A nanobody against an IraD/Gp25-like domain-containing protein

The starting design was a nanobody of 113 residues that sat against an IraD/Gp25-like domain-containing protein, reaching it with all three CDRs and part of its framework. Every structure and change in binding described here was predicted by computation, and none was observed in an experiment.

Target sequence: MNSGMNRTTGKSLTGIDHLRQSILDILSTRIGSRVMRRDYGSRVAELIDAPVNNAFAVALYAAVAEALDKWEPRFKLKKIDFKMVEAGKVSLSFEGIYLPSGKPITMEGLLIK

Starting nanobody: DVQLVESGGGLVQPGGSLRLSCAASESISDIPYVAWYRQGPGEQRELVAVILLDGSKDYADSVKGRFTISRDNAKNMVYLLMSNLRPEDTAVYYCNRGKNGPWGQGTQVTVSS

Folding the sequences together gives this model.
């Protein structure tokens, strides 16, 4: 997996490559942190900064689903897996449908901090 | 809150072109995305094209290379230019700013075979 795929090569950045960058940006952005778009983002960063408890997985799934429903029209989320990498950092993996093609896709190793 | 009104549909021969318009009641520069959907007889509504807040565009595989989405922020308009139309493009076309928002009446496109 390569979270550093170079969007600046620019000529034929695929919709899936842009989708990955969009999802990472949405989930990594705290709600209220964008000057021009204060409702943009997700609650994910807040959740991973707090102590992990019995409801953590449910809260994380809800935060991801809510944010993607609002900000990313091209992806229909089916499944989320996560792994805590260290305190305040989580790796997310997704299964879902890329709606422009109608095909199932997976995304792995999205690091949120 | 933002009203989106579709127009520009009609009857066209295979190989023909149409431009659909989506008129917004408010500024579209603050809207996370605007997307065109279509629904054929007895079919589910499908995503056709999307233009995102950052100007990025994506298209369903079935229309890629034939359809072009664009926006004019000064006029609060989003357009779908449809070229090389085929009978399978026959559908009611809708524009929408969110997956949960109310759907308008749409605009009928009929490609007679």
């Amino acid at each position: 997996m390569n979270s550093g795929m170079n969007r600046t090569t620019g000529k034929s950045l695929t919709g899936i490559d842009h989708l990955r960058q969009s999802i990472l940006d949405i989930l990594s952005t705290r709600i209220g942190s964008r000057v021009m778009r204060r409702d943009y983002g997700s609650r994910v960063a807040e959740l991973i900064d707090a102590p992990v408890n019995n409801a953590f997985a449910v809260a994380l799934y809800a935060a991801v689903a809510e944010a993607l429903d609002k900000w990313e029209p091209r992806f229909k989320l089916k499944k989320i897996d996560f792994k805590m990498v260290e305190a305040g950092k989580v790796s997310l993996s997704f299964e879902g449908i890329y709606l422009p093609s109608g095909k199932p896709i997976t995304m792995e190793g999205l690091l949120i901090k | 809150d933002v009203q989106l009104v579709e127009s520009g549909g009609g009857l066209v021969q295979p190989g023909g072109s149409l431009r659909l318009s989506c008129a917004a009641s408010e500024s579209i520069s603050d809207i996370p995305y605007v997307a065109w959907y279509r629904q054929g007889p007895g079919e589910q509504r499908e995503l056709v094209a999307v233009i995102l807040l950052d100007g990025s565009k994506d298209y369903a595989d079935s229309v890629k290379g034939r359809f072009t989405i664009s926006r004019d922020n000064a006029k609060n308009m989003v357009y779908l230019l449809m070229s090389n139309l085929r009978p399978e493009d026959t559908a009611v076309y809708y524009c929408n700013r969110g997956k949960n928002g109310p759907w308008g009446q749409g605009t009928q496109v009929t490609v007679s075979s």

Residues are numbered sequentially along each chain, without an antibody numbering scheme. The binder gathered around a target loop carrying P73 and R74. Its Y33 in CDR1 and L52 in CDR2 lay against target P73, V50 covered both loop residues, and framework L47 rested on target R74 and P100. Binder D58 formed a salt bridge with R74 and a hydrogen bond with target Y98.

Around this centre, binder P32 met target W71, L53 met target R37, and S56 was hydrogen-bonded to target H18. Binder K99 in CDR3 bonded to the backbone of target F75, and the backbone of binder D61 paired with that of target P100. This design served as the initial running best.

The first step was I31E+L53V+D54G, and predicted affinity fell far below that of the running best. In the binder, I31 had made no lasting contact, L53 had leaned on target R37, and D54 had only grazed target H18. The variant could not be placed reliably on the target. Valine may have been too short to reach R37, and glycine may have loosened CDR2, but the three effects could not be separated.

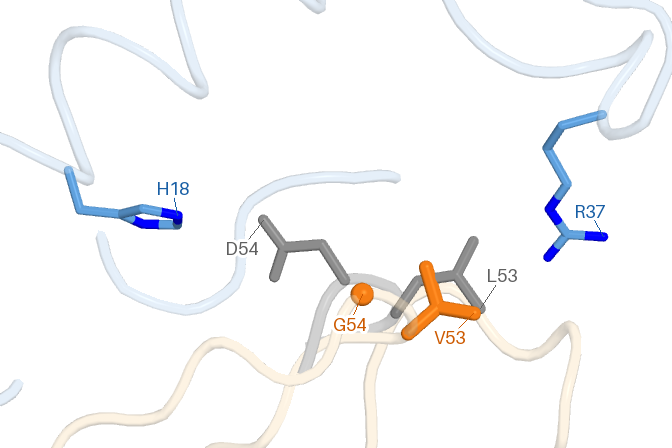
L53V and D54G near target H18 and R37, with the variant laid onto the earlier pose, old side chains in gray, new ones in orange and target residues in blue. These views use one predicted model apiece and draw its polar contacts as dashes; a bond that most other predictions lack is treated as absent in the text.

The predicted effect of D30Y+Y33F+D54N was much weaker binding. Binder D30 had no stable partner and D54 was peripheral, while phenylalanine kept the ring with which Y33 covered target P73. No trustworthy complex emerged. The set removed two negative charges and a hydroxyl, but the starting contacts did not explain so large a loss.

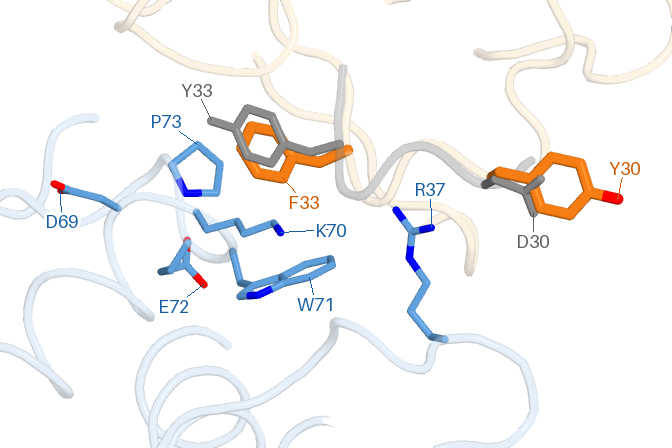
Y33F and D30Y, laid onto the earlier pose, with target R37, K70, W71 and P73.

Had V50I been adopted, the target would have been held more weakly, according to the prediction. Binder V50 sat against target P73 and R74, and with isoleucine there the binding position became uncertain. Since the replacement added only one carbon, I would infer that this central spot had little room to spare.

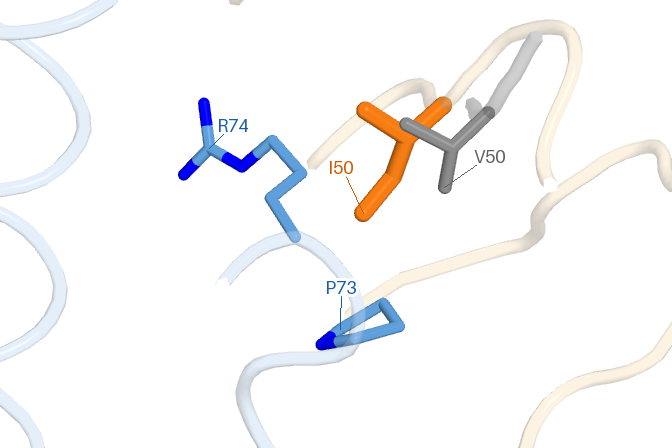
V50I beside target P73 and R74.

With Y59V, computed affinity diminished relative to the running best. Binder Y59, in CDR2, had only brushed target P100, and the valine variant had no dependable placement. So faint a contact hardly accounted for the result. The tyrosine may instead have supported the stretch of binder that presents D58 and D61.

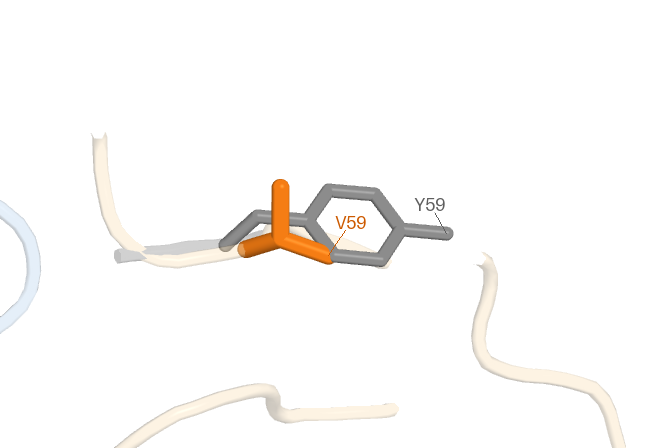
Y59V, laid onto the earlier pose, with no target residue near enough to be drawn.

The expected effect of D30G+Y59N+K99V was a large weakening of binding. Binder D30 and Y59 had offered little direct contact, but K99 had reached the backbone of target F75. Valine has no side-chain donor to make such a bond. That was one possible cause, though the complex was too uncertain to single out any replacement.

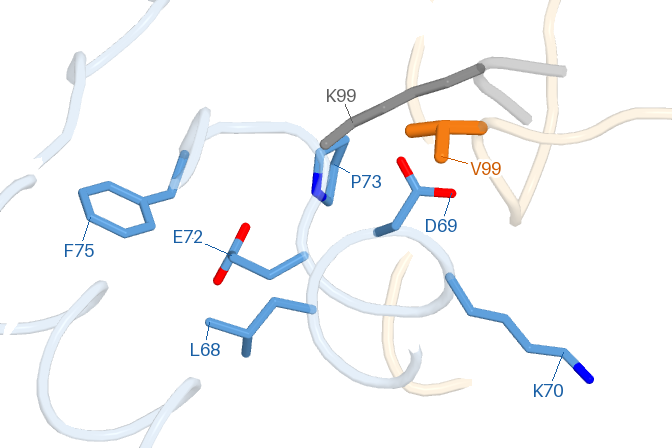
K99V with target D69, E72, P73 and F75.

Adopting Y33L+L52V+D58F was predicted to leave the target far more loosely held. The set shrank two binder side chains that rested on target P73 and removed the carboxylate that engaged target R74 and Y98. Phenylalanine can supply neither a salt bridge nor that hydrogen bond. No convincing arrangement was found, and any of these changes could have contributed.

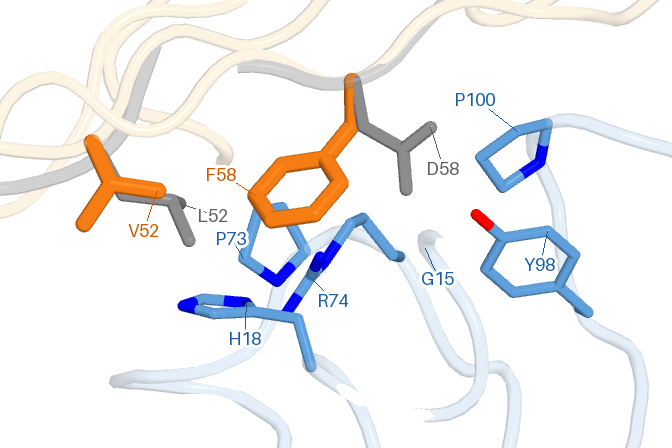
D58F and L52V, laid onto the earlier pose, with target H18, P73, R74, Y98 and P100.

With D30E, predicted affinity stayed about level with the running best. Neither aspartate nor glutamate at this CDR1 position kept a steady hold on the target. Lengthening the side chain while preserving its charge apparently mattered little, and D30 was retained.

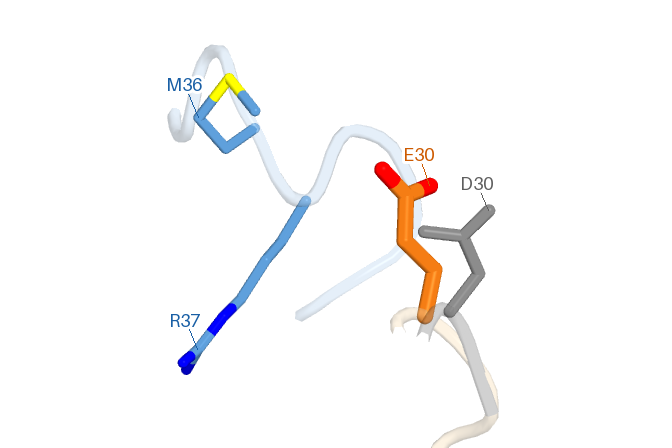
D30E near target M36 and R37.

The computed effect of I31L+D58G+Y59F was weaker binding. The replacements at binder positions 31 and 59 were conservative and involved residues with little or no target contact. Glycine at 58 gave up the side chain that paired with target R74 and Y98, which made it the natural suspect. However, it was not tested alone, and the variant's placement was unreliable.

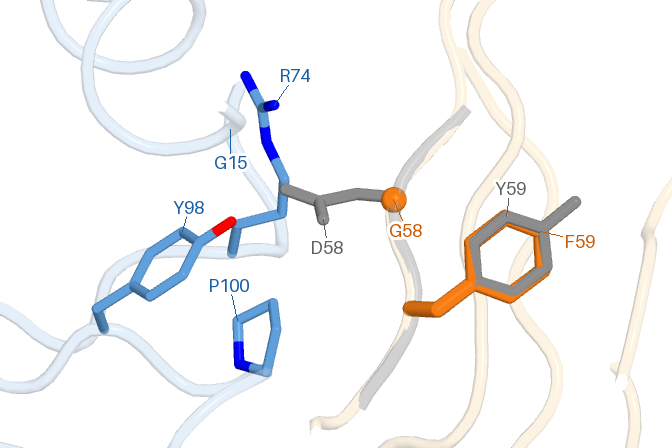
D58G and Y59F, laid onto the earlier pose, with target R74, Y98 and P100.

Had Y59N been adopted by itself, the modelled hold on the target would have been much weaker. Again a residue that scarcely reached target P100 was changed, and again no clear binding position remained. This replacement was therefore enough to produce a large loss without its earlier companions, D30G and K99V. Together with Y59V, it suggested a structural role for the tyrosine within the binder.

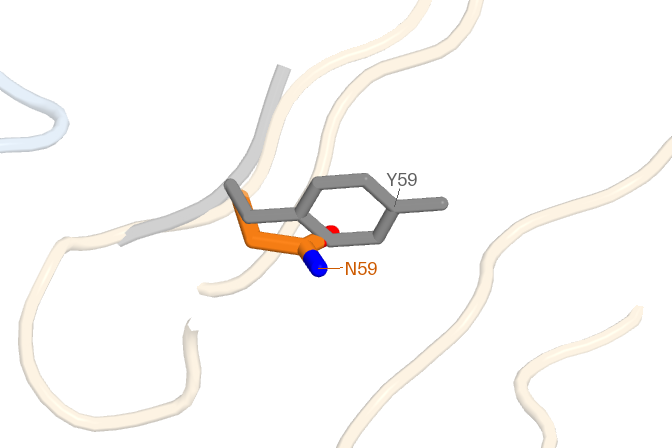
Y59N, laid onto the earlier pose, with no target residue within drawing range.

With L52Y, predicted affinity rose far above that of the running best. The leucine in CDR2 had lain against target P73. The tyrosine instead packed against target M1, H18 and R74 and formed hydrogen bonds with E72 and R74. A long aromatic side chain with a polar tip probably suited this site because it could span the gap between the H18 helix and the central loop while satisfying polar groups there.

Other contacts appeared too. Binder D30 gained a salt bridge with target R37, and P32 reached target Y40. Binder R97 also came close to R37, a potentially unfavorable meeting of positive charges. The L52Y design became the running best.

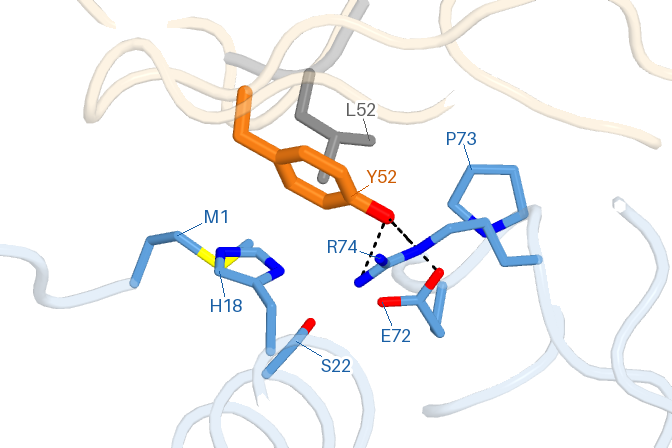
L52Y among target M1, H18, E72, P73 and R74.

The expected effect of D30W+S56N+D58W was much weaker binding. By now binder D30 lay against target M36 and paired with R37, so both tryptophans displaced aspartates that formed salt bridges, the other being with target R74. The asparagine also altered the binder's hydrogen-bonding partner for target H18. The complex was unresolved, but exchanging charge partners for bulky neutral rings was a plausible cause.

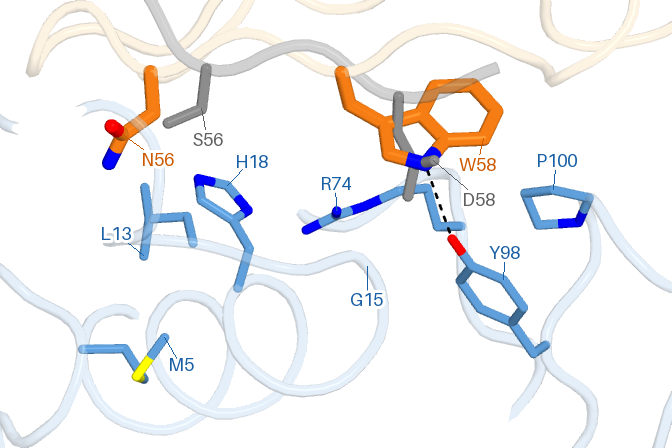
D58W and S56N with target G15, H18, R74, Y98 and P100.

Had Y52V been adopted, the target would have been held far more weakly in the model. Valine had neither the reach to cover target H18 and R74 nor a hydroxyl for bonding to the E72 and R74 pair, and the binder lost its well-defined position. This single replacement supported the idea that position 52 needed length and a polar end as well as a hydrophobic surface.

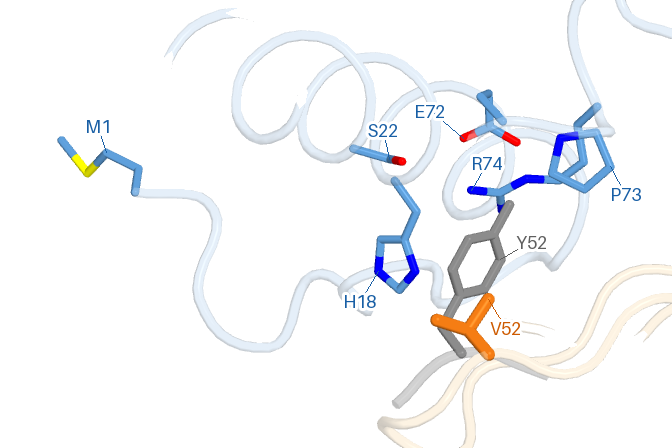
Y52V among target M1, H18, E72, P73 and R74.

With I31Y, computed affinity improved over the running best. The isoleucine in CDR1 had only skimmed target R37, whereas the tyrosine packed against it, and binder Y52 also settled against target E72. Aromatic rings associate well with arginine's flat, charged end, which may have contributed. I31Y was carried forward with L52Y.

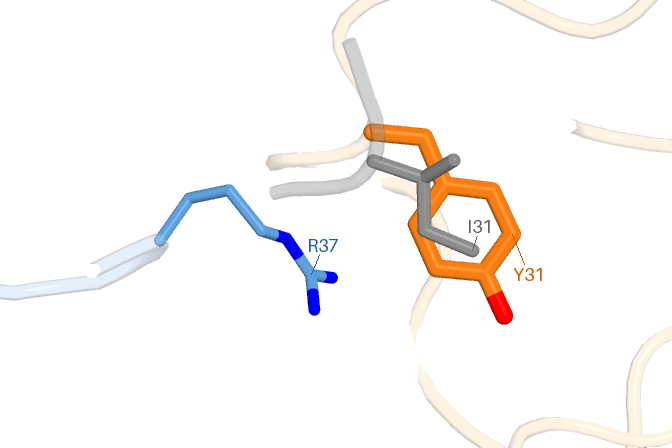
I31Y beside target R37.

The predicted effect of P32N+N100S+G101A was that binding became neither stronger nor weaker. Like the proline, binder N32 lay against target Y40 and W71, and it added hydrogen bonds to R37 and the W71 backbone. In CDR3, serine lost the bond that binder N100 had made to target D69, while position 101 stayed out of contact.

Binder L53 regained its contact with target R37, and the close approach of binder R97 was relieved, but D30 and Y31 both lost their hold on R37. The gains and losses seem to have cancelled, and the running best was unchanged.

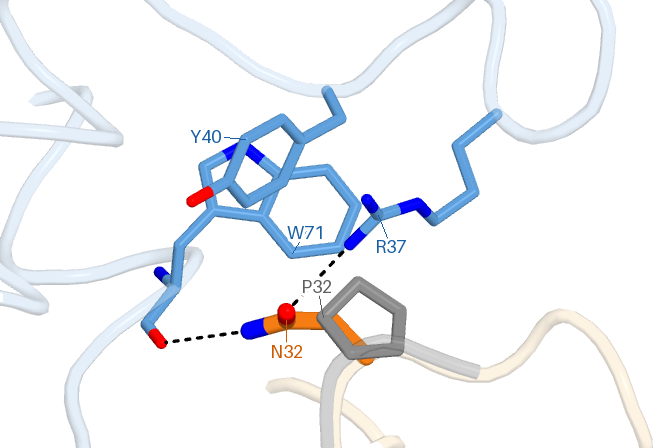
P32N with target R37, Y40 and W71.

Adopting Y33D+S56T+D58E was predicted to loosen the hold on the target greatly. Aspartate put a charge where the ring of binder Y33 had covered target W71 and P73. Threonine preserved the hydroxyl facing target H18, and glutamate preserved the charge facing R74, though each changed the shape. Losing the ring looked the harshest change, but with no credible complex it could not be blamed alone.

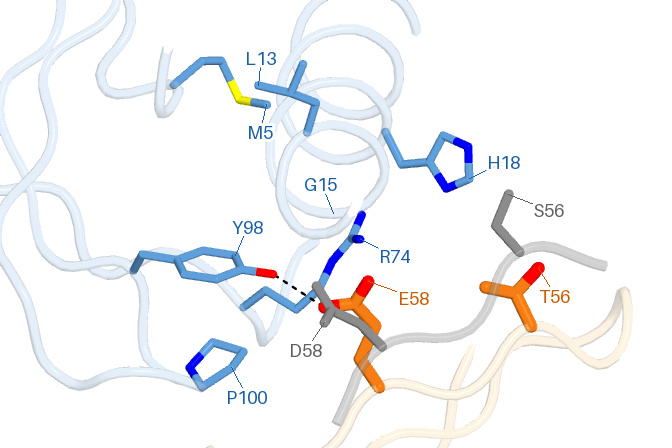
D58E and S56T with target G15, H18, R74, Y98 and P100.

With Y31W+S56V+K99R, predicted affinity rose above that of the running best. Binder R99 kept the lysine's packing against target D69 and its bonds to the backbone of E72 and F75, and it added a salt bridge with D69 and contact with P73. Arginine's broad, donor-rich end plausibly suited this cluster of oxygens.

Binder V56 gave up the serine's hydrogen bond but packed against target G4 as well as H18. Binder W31 only grazed target R37, less contact than the tyrosine had made. No replacement was isolated, so the credit belonged to the set, and all three were kept.

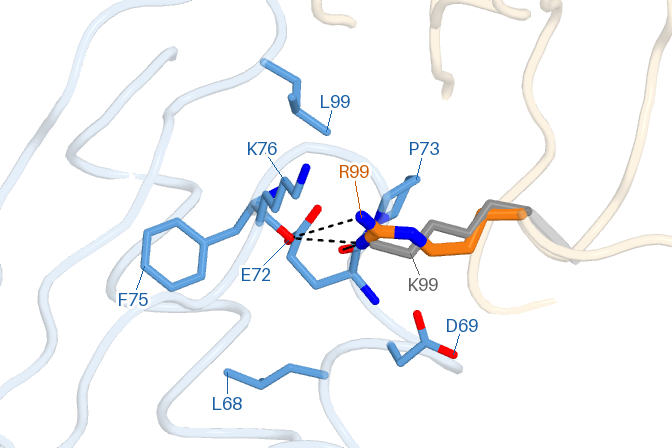
K99R with target D69, E72, P73 and F75.

That design was the best overall. It differed from the start by I31W+L52Y+S56V+K99R, was predicted to bind far better, and had a confidently modelled interface.

Final nanobody: DVQLVESGGGLVQPGGSLRLSCAASESISDWPYVAWYRQGPGEQRELVAVIYLDGVKDYADSVKGRFTISRDNAKNMVYLLMSNLRPEDTAVYYCNRGRNGPWGQGTQVTVSS

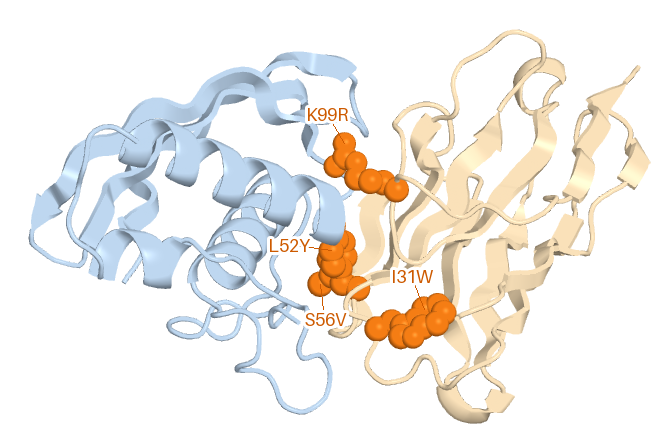
The whole final complex, with the target in pale blue, the binder in pale orange and the side chains that differ from the start as orange spheres.

For this target, the predictions favored a close fit around the loop from E72 to R74. The clearest preference was for tyrosine at binder position 52, bridging that loop and target H18 through both packing and hydrogen bonds. Beside it, they favored a compact valine at 50 and retained the ring of Y33 over target W71 and P73 and the aspartate at 58 for target R74 and Y98, although those two positions were only changed in combinations. Framework L47 and D61 completed the contact around target P100.

At the edges, the favored design offered target R37 an acid at binder position 30. An aromatic residue at 31 helped in the case of tyrosine, while tryptophan's own contribution remained uncertain. Target D69 and the nearby backbone were met by arginine at 99 and asparagine at 100, and target H18 by a small side chain at 56 and a hydrogen bond from D54. The predictions argued against shortening position 52, enlarging 50, or putting valine or asparagine in place of Y59 despite its slight contact, and, less directly, against removing the acid at 58 or the ring at 33.